# Substitutions in a minibinder against a Streptococcus parasuis glycosyltransferase

The target is a glycosyltransferase from Streptococcus parasuis.

Target sequence: MTNFAILIPAYQPDSKLNKLIKDITLDSYFQNVQIVVVDDGSGIEYDPIFNAISSSTSLIRYDKNEGKGFALKTGFKFIKDHLKSVEAVVTIDADGQHTVGDTKKCLQEYERNAQIYPLILASR

Starting binder sequence: MKIKLKYAEVEIDENFRLTVISADDDLSDYLLDSMDEVVSEISARLDAIPVVKFDGDGFSVFIAKR

All structures and effects on binding described here are computer predictions, not measurements.

## Alanine in place of Asp36

This mutant puts alanine in place of Asp36, in the binder's helix. The starting design cannot be placed reliably on the target, so the aspartate's contacts are unknown.

Predicted affinity is higher, and the mutant becomes the reference, the design on which further substitutions are made and judged. Ala36 rests against the target's Leu72 and Lys73. A small, helix-favoring methyl group probably suits these carbon-rich side chains better than a carboxylate, which is costly to remove from water.

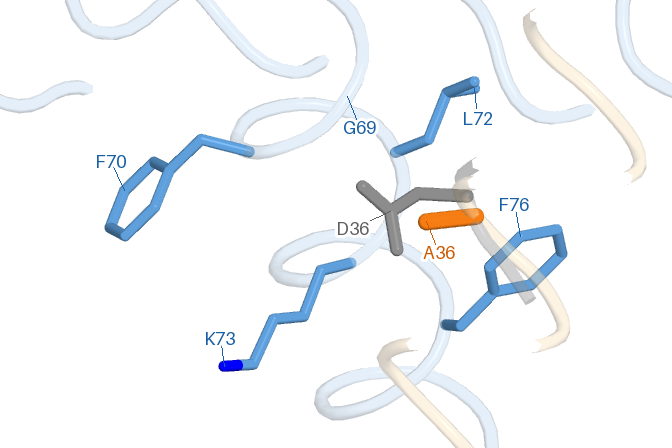
Alanine (orange) in place of the binder's Asp36 (gray), with target residues including Leu72, Lys73 and Phe76 in blue. These views use one predicted model apiece and draw its polar contacts as dashes; the description keeps to bonds found in a majority of the models.

## Glutamate in place of Asp33

The binder's Asp33, a helical turn away, lies against the target's Lys73 and forms a salt bridge with it. Glutamate keeps the charge and adds a methylene group.

Predicted affinity is essentially unchanged, and the reference keeps aspartate. Glu33 still touches the lysine but loses the salt bridge, while the binder's Ala36 gains contact with the target's Gly69. These changes may offset each other, or the bridge may be worth little.

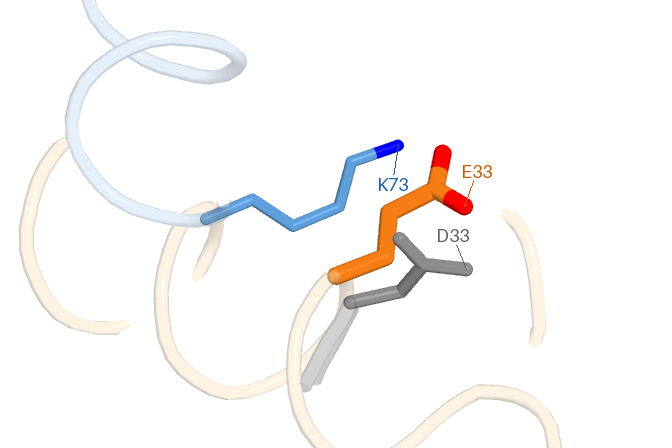
Glutamate in place of Asp33, beside the target's Lys73.

## Isoleucine in place of Leu27, glutamine in place of Phe59

The binder's Leu27, in a loop, and Phe59, in the fifth strand, both contact the target's Leu121 and Ala122. Phe59 also shares a backbone hydrogen bond with Leu121. They become isoleucine and glutamine, respectively.

The pair is computed to be unfavorable and is dropped. Neither new residue keeps a stable contact, and the binder's Phe62 and Ala64 part from the target's Asn113 and Glu109. Exchanging an aromatic ring for a polar amide may loosen the whole strand, though the isoleucine could share the blame.

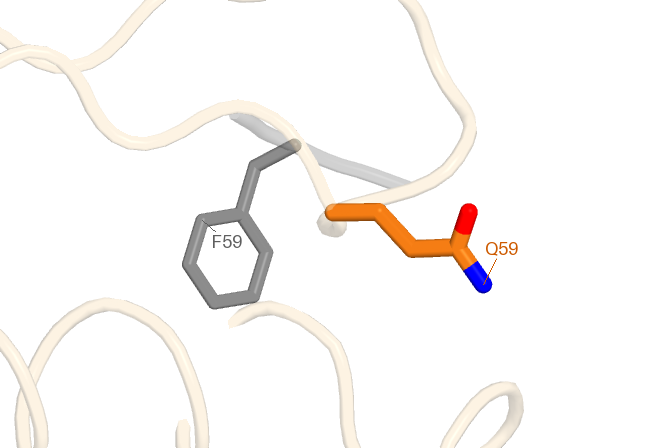
Glutamine in place of Phe59, with the old binder overlaid on the new pose and no target residue near enough to draw.

## Lysine in place of Ser28, glycine in place of Ala48

Lysine replaces the binder's Ser28, a loop residue with no lasting target contact. Glycine replaces Ala48, which sits in the fourth strand and only grazes the target's His98.

The mutant scores about level with the reference and is not kept. Lys28 brushes the target's Ala122, Gly48 still grazes His98, and the binder's Ala64 loses the target's Glu109. Both substituted positions seem peripheral in this design.

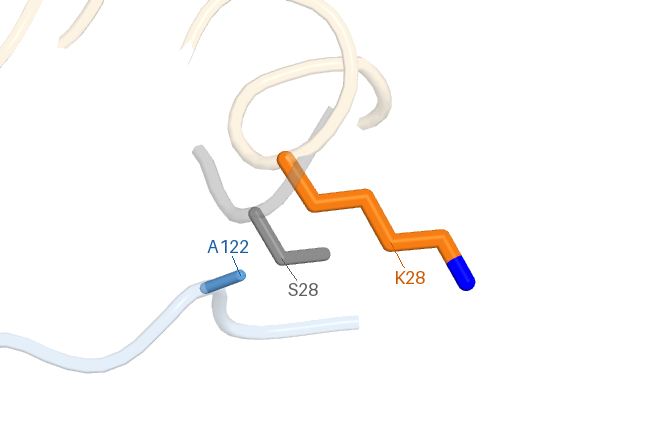
Lysine in place of Ser28, near the target's Ala122.

## Valine in place of Arg17, tryptophan in place of Val61

Arg17, in the binder's third strand, leans on the target's Tyr117, while Val61, in the fifth, pairs its backbone with the target's Leu119. Here they become valine and tryptophan.

The result is a predicted loss, so the reference stands. Val17 meets the target's Pro118, and Trp61 loses the backbone bond and only skims the target's Leu121. Elsewhere, the binder's Phe54 gains the target's Lys80, and Ala64 leaves the target's Glu109. The bulky indole may disturb strand pairing, but its effect cannot be separated from removal of the arginine.

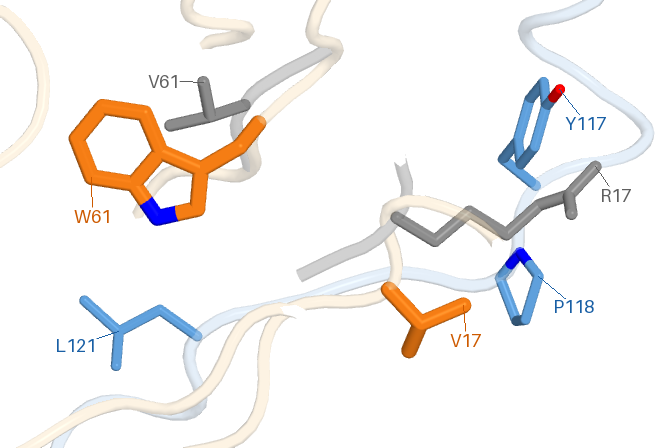
Tryptophan in place of Val61 and valine in place of Arg17, with the target's Tyr117, Pro118 and Leu121.

## Glutamate in place of Ala23, arginine in place of Lys53

Glutamate replaces Ala23, a third-strand residue with no consistent partner. Arginine replaces Lys53, in the fourth strand, which lightly touches the target's Glu87, Ala88 and Tyr110.

The predicted effect is positive, and both enter the reference. Arg53 settles against Tyr110, and Glu23 just reaches the target's Ser123 and Arg124. The binder also shifts: its Arg17 bonds to the backbone of the target's Asn113, its Asp29 forms a salt bridge with the target's Lys73, and its Leu27 and Phe59 no longer rest on the target's Leu121. The gain may come from this rearrangement as much as from either side chain.

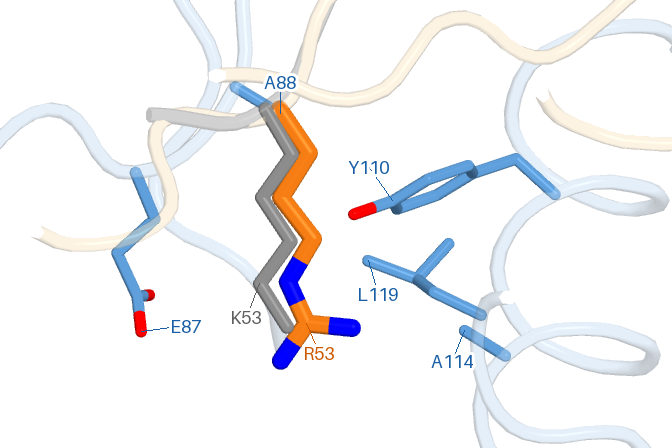
Arginine in place of Lys53, with target residues including Glu87, Ala88 and Tyr110.

## Tryptophan in place of Leu32, asparagine in place of Ala36

On the binder's helix, Leu32 nestles among the target's Lys73, Phe76 and Lys77, and Ala36 against the target's Gly69, Leu72 and Lys73. Both grow larger, to tryptophan and asparagine.

This mutant scores below the reference and is set aside. Of the leucine's partners, Trp32 keeps only Phe76, and Asn36 loses Lys73. The pose moves, separating the binder's Val39 from Leu72 and undoing the recent bonds of its Arg17 and Asp29. The helices probably fit too closely for extra bulk at one or both sites.

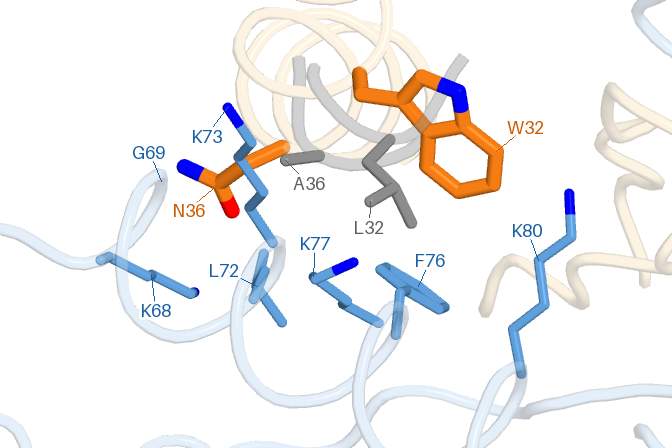
Asparagine in place of Ala36 and tryptophan in place of Leu32, with target residues including Gly69, Leu72, Lys73 and Phe76.

## Isoleucine in place of Pro50

Pro50, in the binder's fourth strand, makes a backbone-to-backbone hydrogen bond with the target's Thr91. Isoleucine replaces it.

The substitution is computed to be favorable and is carried forward. Ile50 keeps that bond, and its backbone makes a further one to Thr91. The binder's Arg53 meanwhile moves from the target's Tyr110 to Ala88. Proline lacks an amide hydrogen and fits strands poorly, so a strand-favoring residue that can donate a hydrogen bond plausibly improves the pairing.

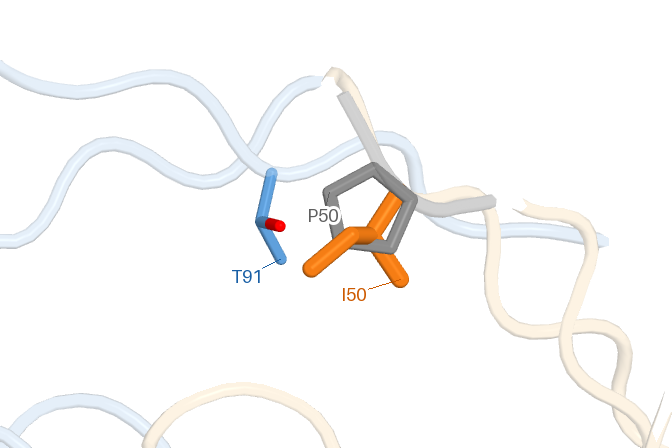
Isoleucine in place of Pro50, next to the target's Thr91.

## Alanine in place of Leu5, proline in place of Leu27

Alanine replaces Leu5, which sits in the binder's first strand and grazes the target's Leu121. Proline replaces Leu27, which has no stable contact in the current pose.

Predicted affinity is lower, and both leucines stay. Ala5 is out of contact, and although Pro27 meets the target's Ser123, the binder's Asp29, Arg53 and Phe54 lose the target's Lys73, Ala88 and Val86, respectively. Such scattered losses suggest an effect on the binder's own shape.

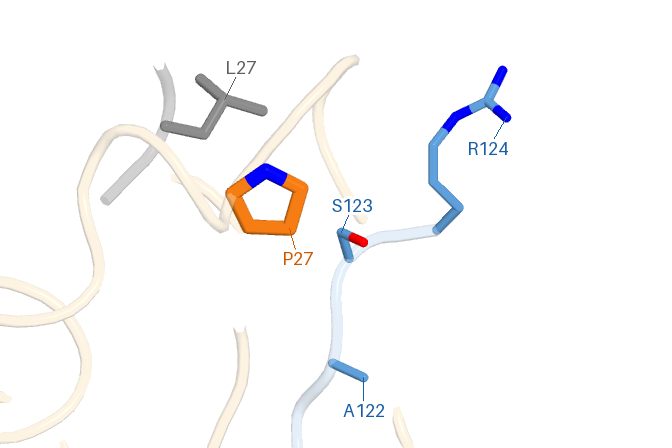
Proline in place of Leu27, with the old binder overlaid on the new pose beside the target's Ala122, Ser123 and Arg124.

## Prolines in place of Asp24 and Arg53

The binder's loop residue Asp24 forms a salt bridge with the target's Arg124, and its Arg53 lies against the target's Ala88 and Ile116. Each becomes proline.

The predicted loss is large, and neither is kept. Pro24 has no steady partner, Pro53 contacts the target's Tyr110, and the binder slides so that its Asp29 and Leu32 leave the target's Lys73. Removing a charge pair and putting proline into the pairing strand could each be costly.

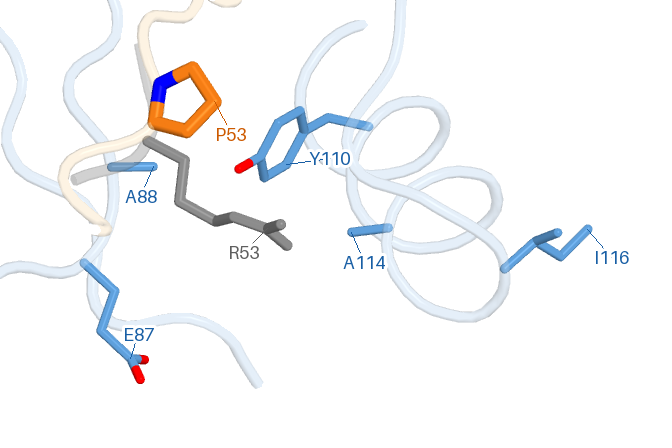
Proline in place of Arg53, with target residues including Ala88, Tyr110 and Ile116.

## Arginine in place of Leu32

Arginine now replaces the binder's Leu32, the helix residue seated among the target's Lys73, Phe76 and Lys77.

The predicted effect is negative, so leucine remains. Arg32 makes only glancing contact with the target's Lys80 and Leu121, and in the altered pose the binder's Asp29 and Asp33 lose their salt bridges to Lys73. A patch built from an aromatic ring and lysines probably welcomes a hydrocarbon side chain and repels a positive one.

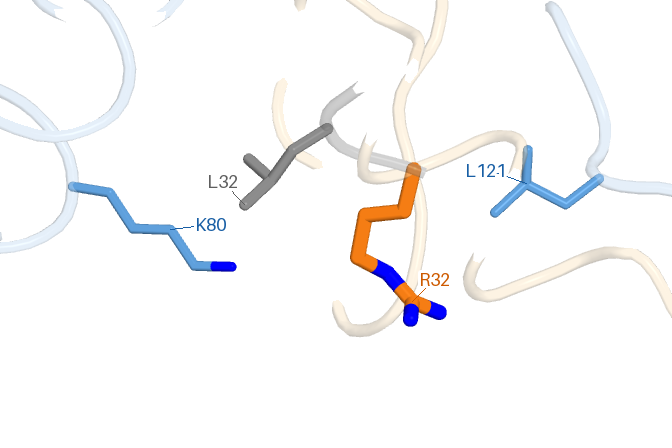
Arginine in place of Leu32, with the old binder overlaid on the new pose near the target's Lys80 and Leu121.

## Lysine in place of Arg53

This mutant returns the binder's Arg53, which contacts the target's Ala88 and Ile116, to its original lysine.

The computed effect is neutral, and the reference keeps arginine. Lys53 lies against the target's Tyr110 instead. Either long, positive side chain seems acceptable, which cautions against crediting arginine alone for the gain predicted when it arrived with Glu23.

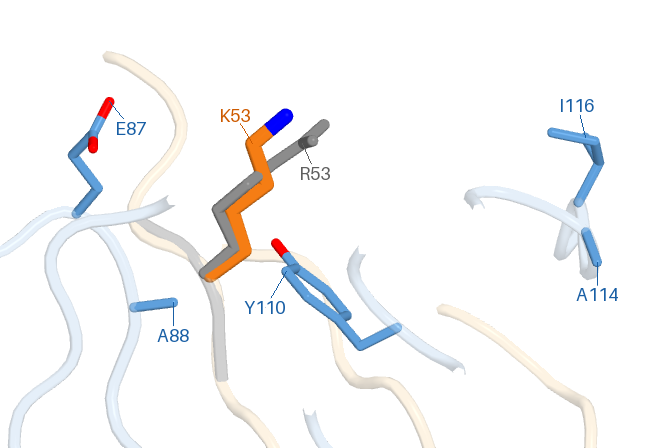
Lysine in place of Arg53, with target residues including Ala88, Tyr110 and Ile116.

## Proline in place of Leu18, glutamate in place of Ser43

Proline replaces Leu18, a third-strand residue touching the target's Leu119. Glutamate replaces Ser43, a helix residue hydrogen-bonded to the target's Lys68.

The mutant scores above the reference and succeeds it. Pro18 still touches Leu119. Glu43 forms a salt bridge with Lys68 and a hydrogen bond with the target's Thr91, although it approaches the target's negatively charged Asp93. As the pose adjusts, the binder's Arg17 and Phe59 gain hydrogen bonds to the target's Tyr117 and Leu121, while its Asp29 and Asp47 lose their links to the target's Lys73 and His98. The new salt bridge is a plausible contributor, but the proline may matter too.

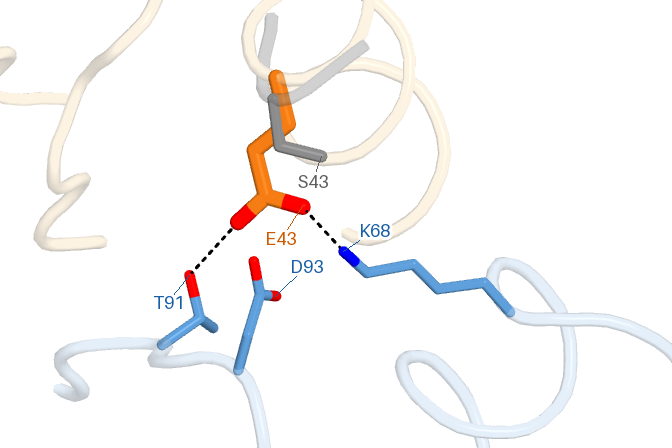
Glutamate in place of Ser43, with the target's Lys68, Thr91 and Asp93.

## Proline in place of Ile50, asparagine in place of Asp57

The binder's Ile50, whose backbone pairs with the target's Thr91, reverts to proline. Asparagine replaces the loop residue Asp57, which forms a salt bridge with the target's Arg124.

Predicted affinity is far lower, and the mutant is discarded. Pro50 loses the backbone bond and merely brushes the target's Val89, Val90 and Thr91, while Asn57 gives up Arg124 and grazes the target's Ala122. This agrees with the earlier preference for isoleucine, though the lost charge may add to the cost.

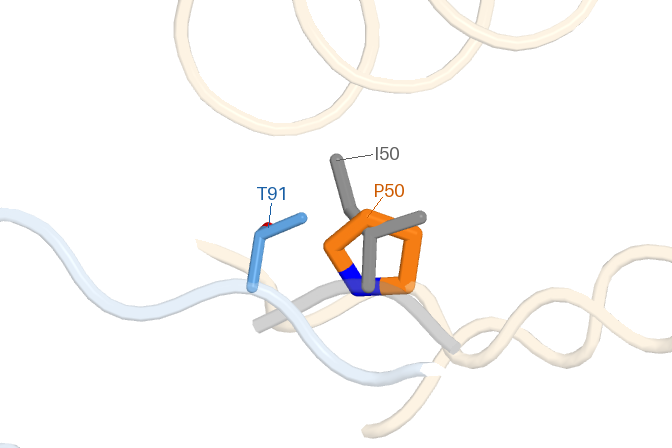
Proline in place of Ile50, next to the target's Thr91.

## Proline in place of Leu32

The only substitution here is proline in place of the binder's Leu32, which still rests on the target's Lys73, Phe76 and Lys77.

It is computed to be unfavorable and is not adopted. Pro32 holds Phe76 and Lys77 but loses Lys73, and the binder's Glu43 loses its hydrogen bond to the target's Thr91. Proline likely covers the patch less fully and may strain the helix.

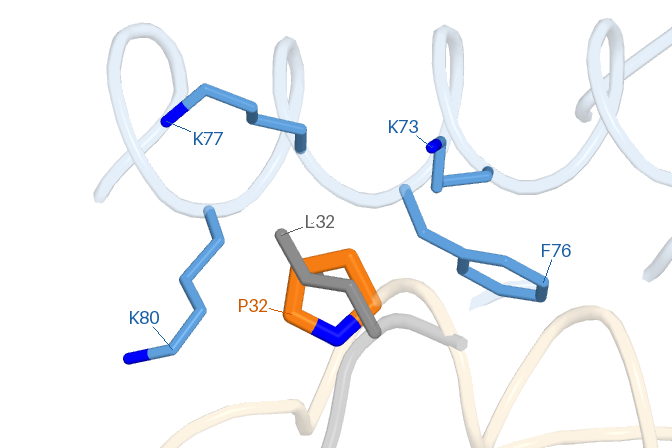
Proline in place of Leu32, facing the target's Lys73, Phe76, Lys77 and Lys80.

## Leucine in place of Val10, alanine in place of Glu23

Leucine replaces Val10, a second-strand residue without a stable target contact. The binder's Glu23, now lying against the target's Leu121, returns to alanine.

The pair brings a predicted gain and joins the reference. Leu10 also lacks a stable contact, and Ala23 only skims the target's Ala122, so the contacts do not explain the result. Better packing within the binder is one untested possibility.

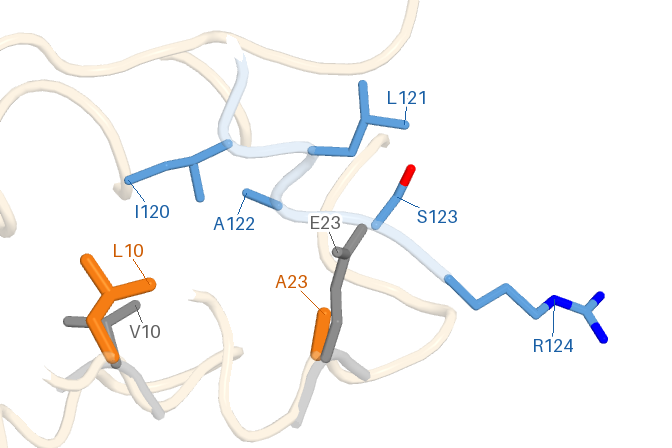
Alanine in place of Glu23 and leucine in place of Val10, with the target's Ile120 through Arg124.

## Proline in place of Leu32, glycine in place of Ala48

Proline again replaces the binder's Leu32, which contacts the target's Lys73, Phe76 and Lys77. It comes with glycine in place of Ala48, which lightly touches the target's His98.

The mutant scores far below the reference and is dropped. Pro32 retains only Lys77, Gly48 still grazes His98, and the binder's Leu27 leaves the target's Ala122, although some new contacts form elsewhere. Glycine seemed harmless alongside Lys28, but its flexibility may compound the proline's cost. The reference has also changed since proline was tried alone, so this remains uncertain.

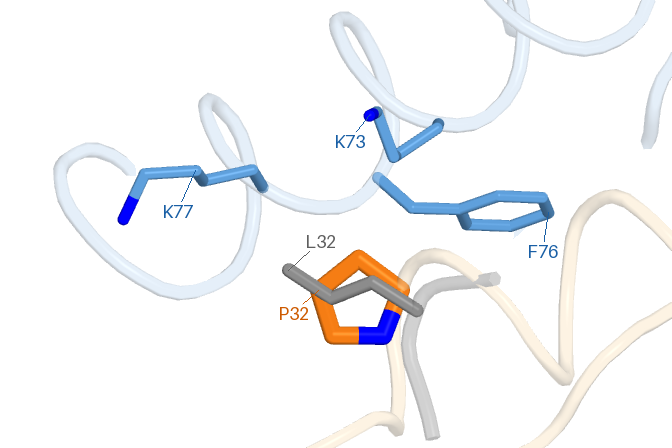
Proline in place of Leu32, with the target's Lys73, Phe76 and Lys77.

## The resulting design

The best design is the reference formed by adding Leu10 and restoring Ala23. It differs from the start at Leu10, Pro18, Ala36, Glu43, Ile50 and Arg53. Its predicted affinity is far higher, and its interface is modelled with confidence.

Final binder sequence: MKIKLKYAELEIDENFRPTVISADDDLSDYLLDSMAEVVSEIEARLDAIIVVRFDGDGFSVFIAKR

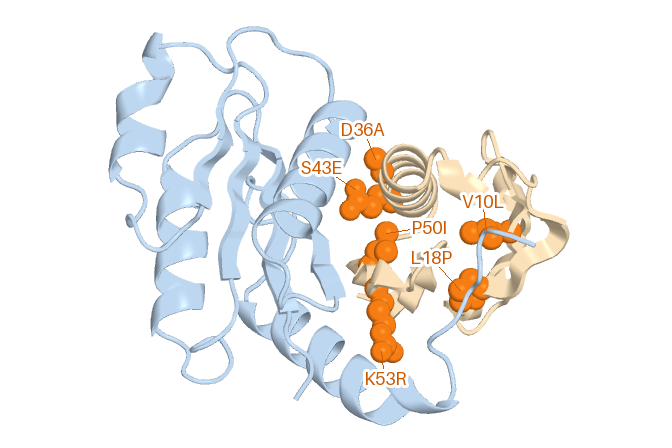
The final complex, with the target in pale blue, the binder in pale orange and side chains that differ from the start as orange spheres.

## What this target wants from a binder

The predictions favor a binder strand that pairs with the target's backbone: Ile50, Val52 and Phe54 bond to the target's Thr91, Val89 and Glu87. Nonpolar side chains line this strand, with the binder's Ile49 and Val51 reaching the target's Cys106 and Tyr110, joined from the fifth strand by Ala64 and Phe62. Binder position 53 accepts arginine or lysine.

They also favor a closely fitting, nonpolar helix face against the target's Leu72, Lys73 and Phe76, with leucine at binder position 32 and alanine at 36, accompanied by Met35 and Val39. Around it, the binder's acidic Asp25, Asp33 and Glu43 pair with the target's Arg124, Lys73 and Lys68, and its Arg17 bonds to the target's Tyr117, though the value of each link is unproven.

The predictions disfavor proline at binder positions 32 and 50, arginine at 32 and aspartate at 36. Less directly, paired substitutions argue against extra bulk at 32, 36 or 61, glutamine at 59, proline at 53, and removing loop acids that meet the target's Arg124.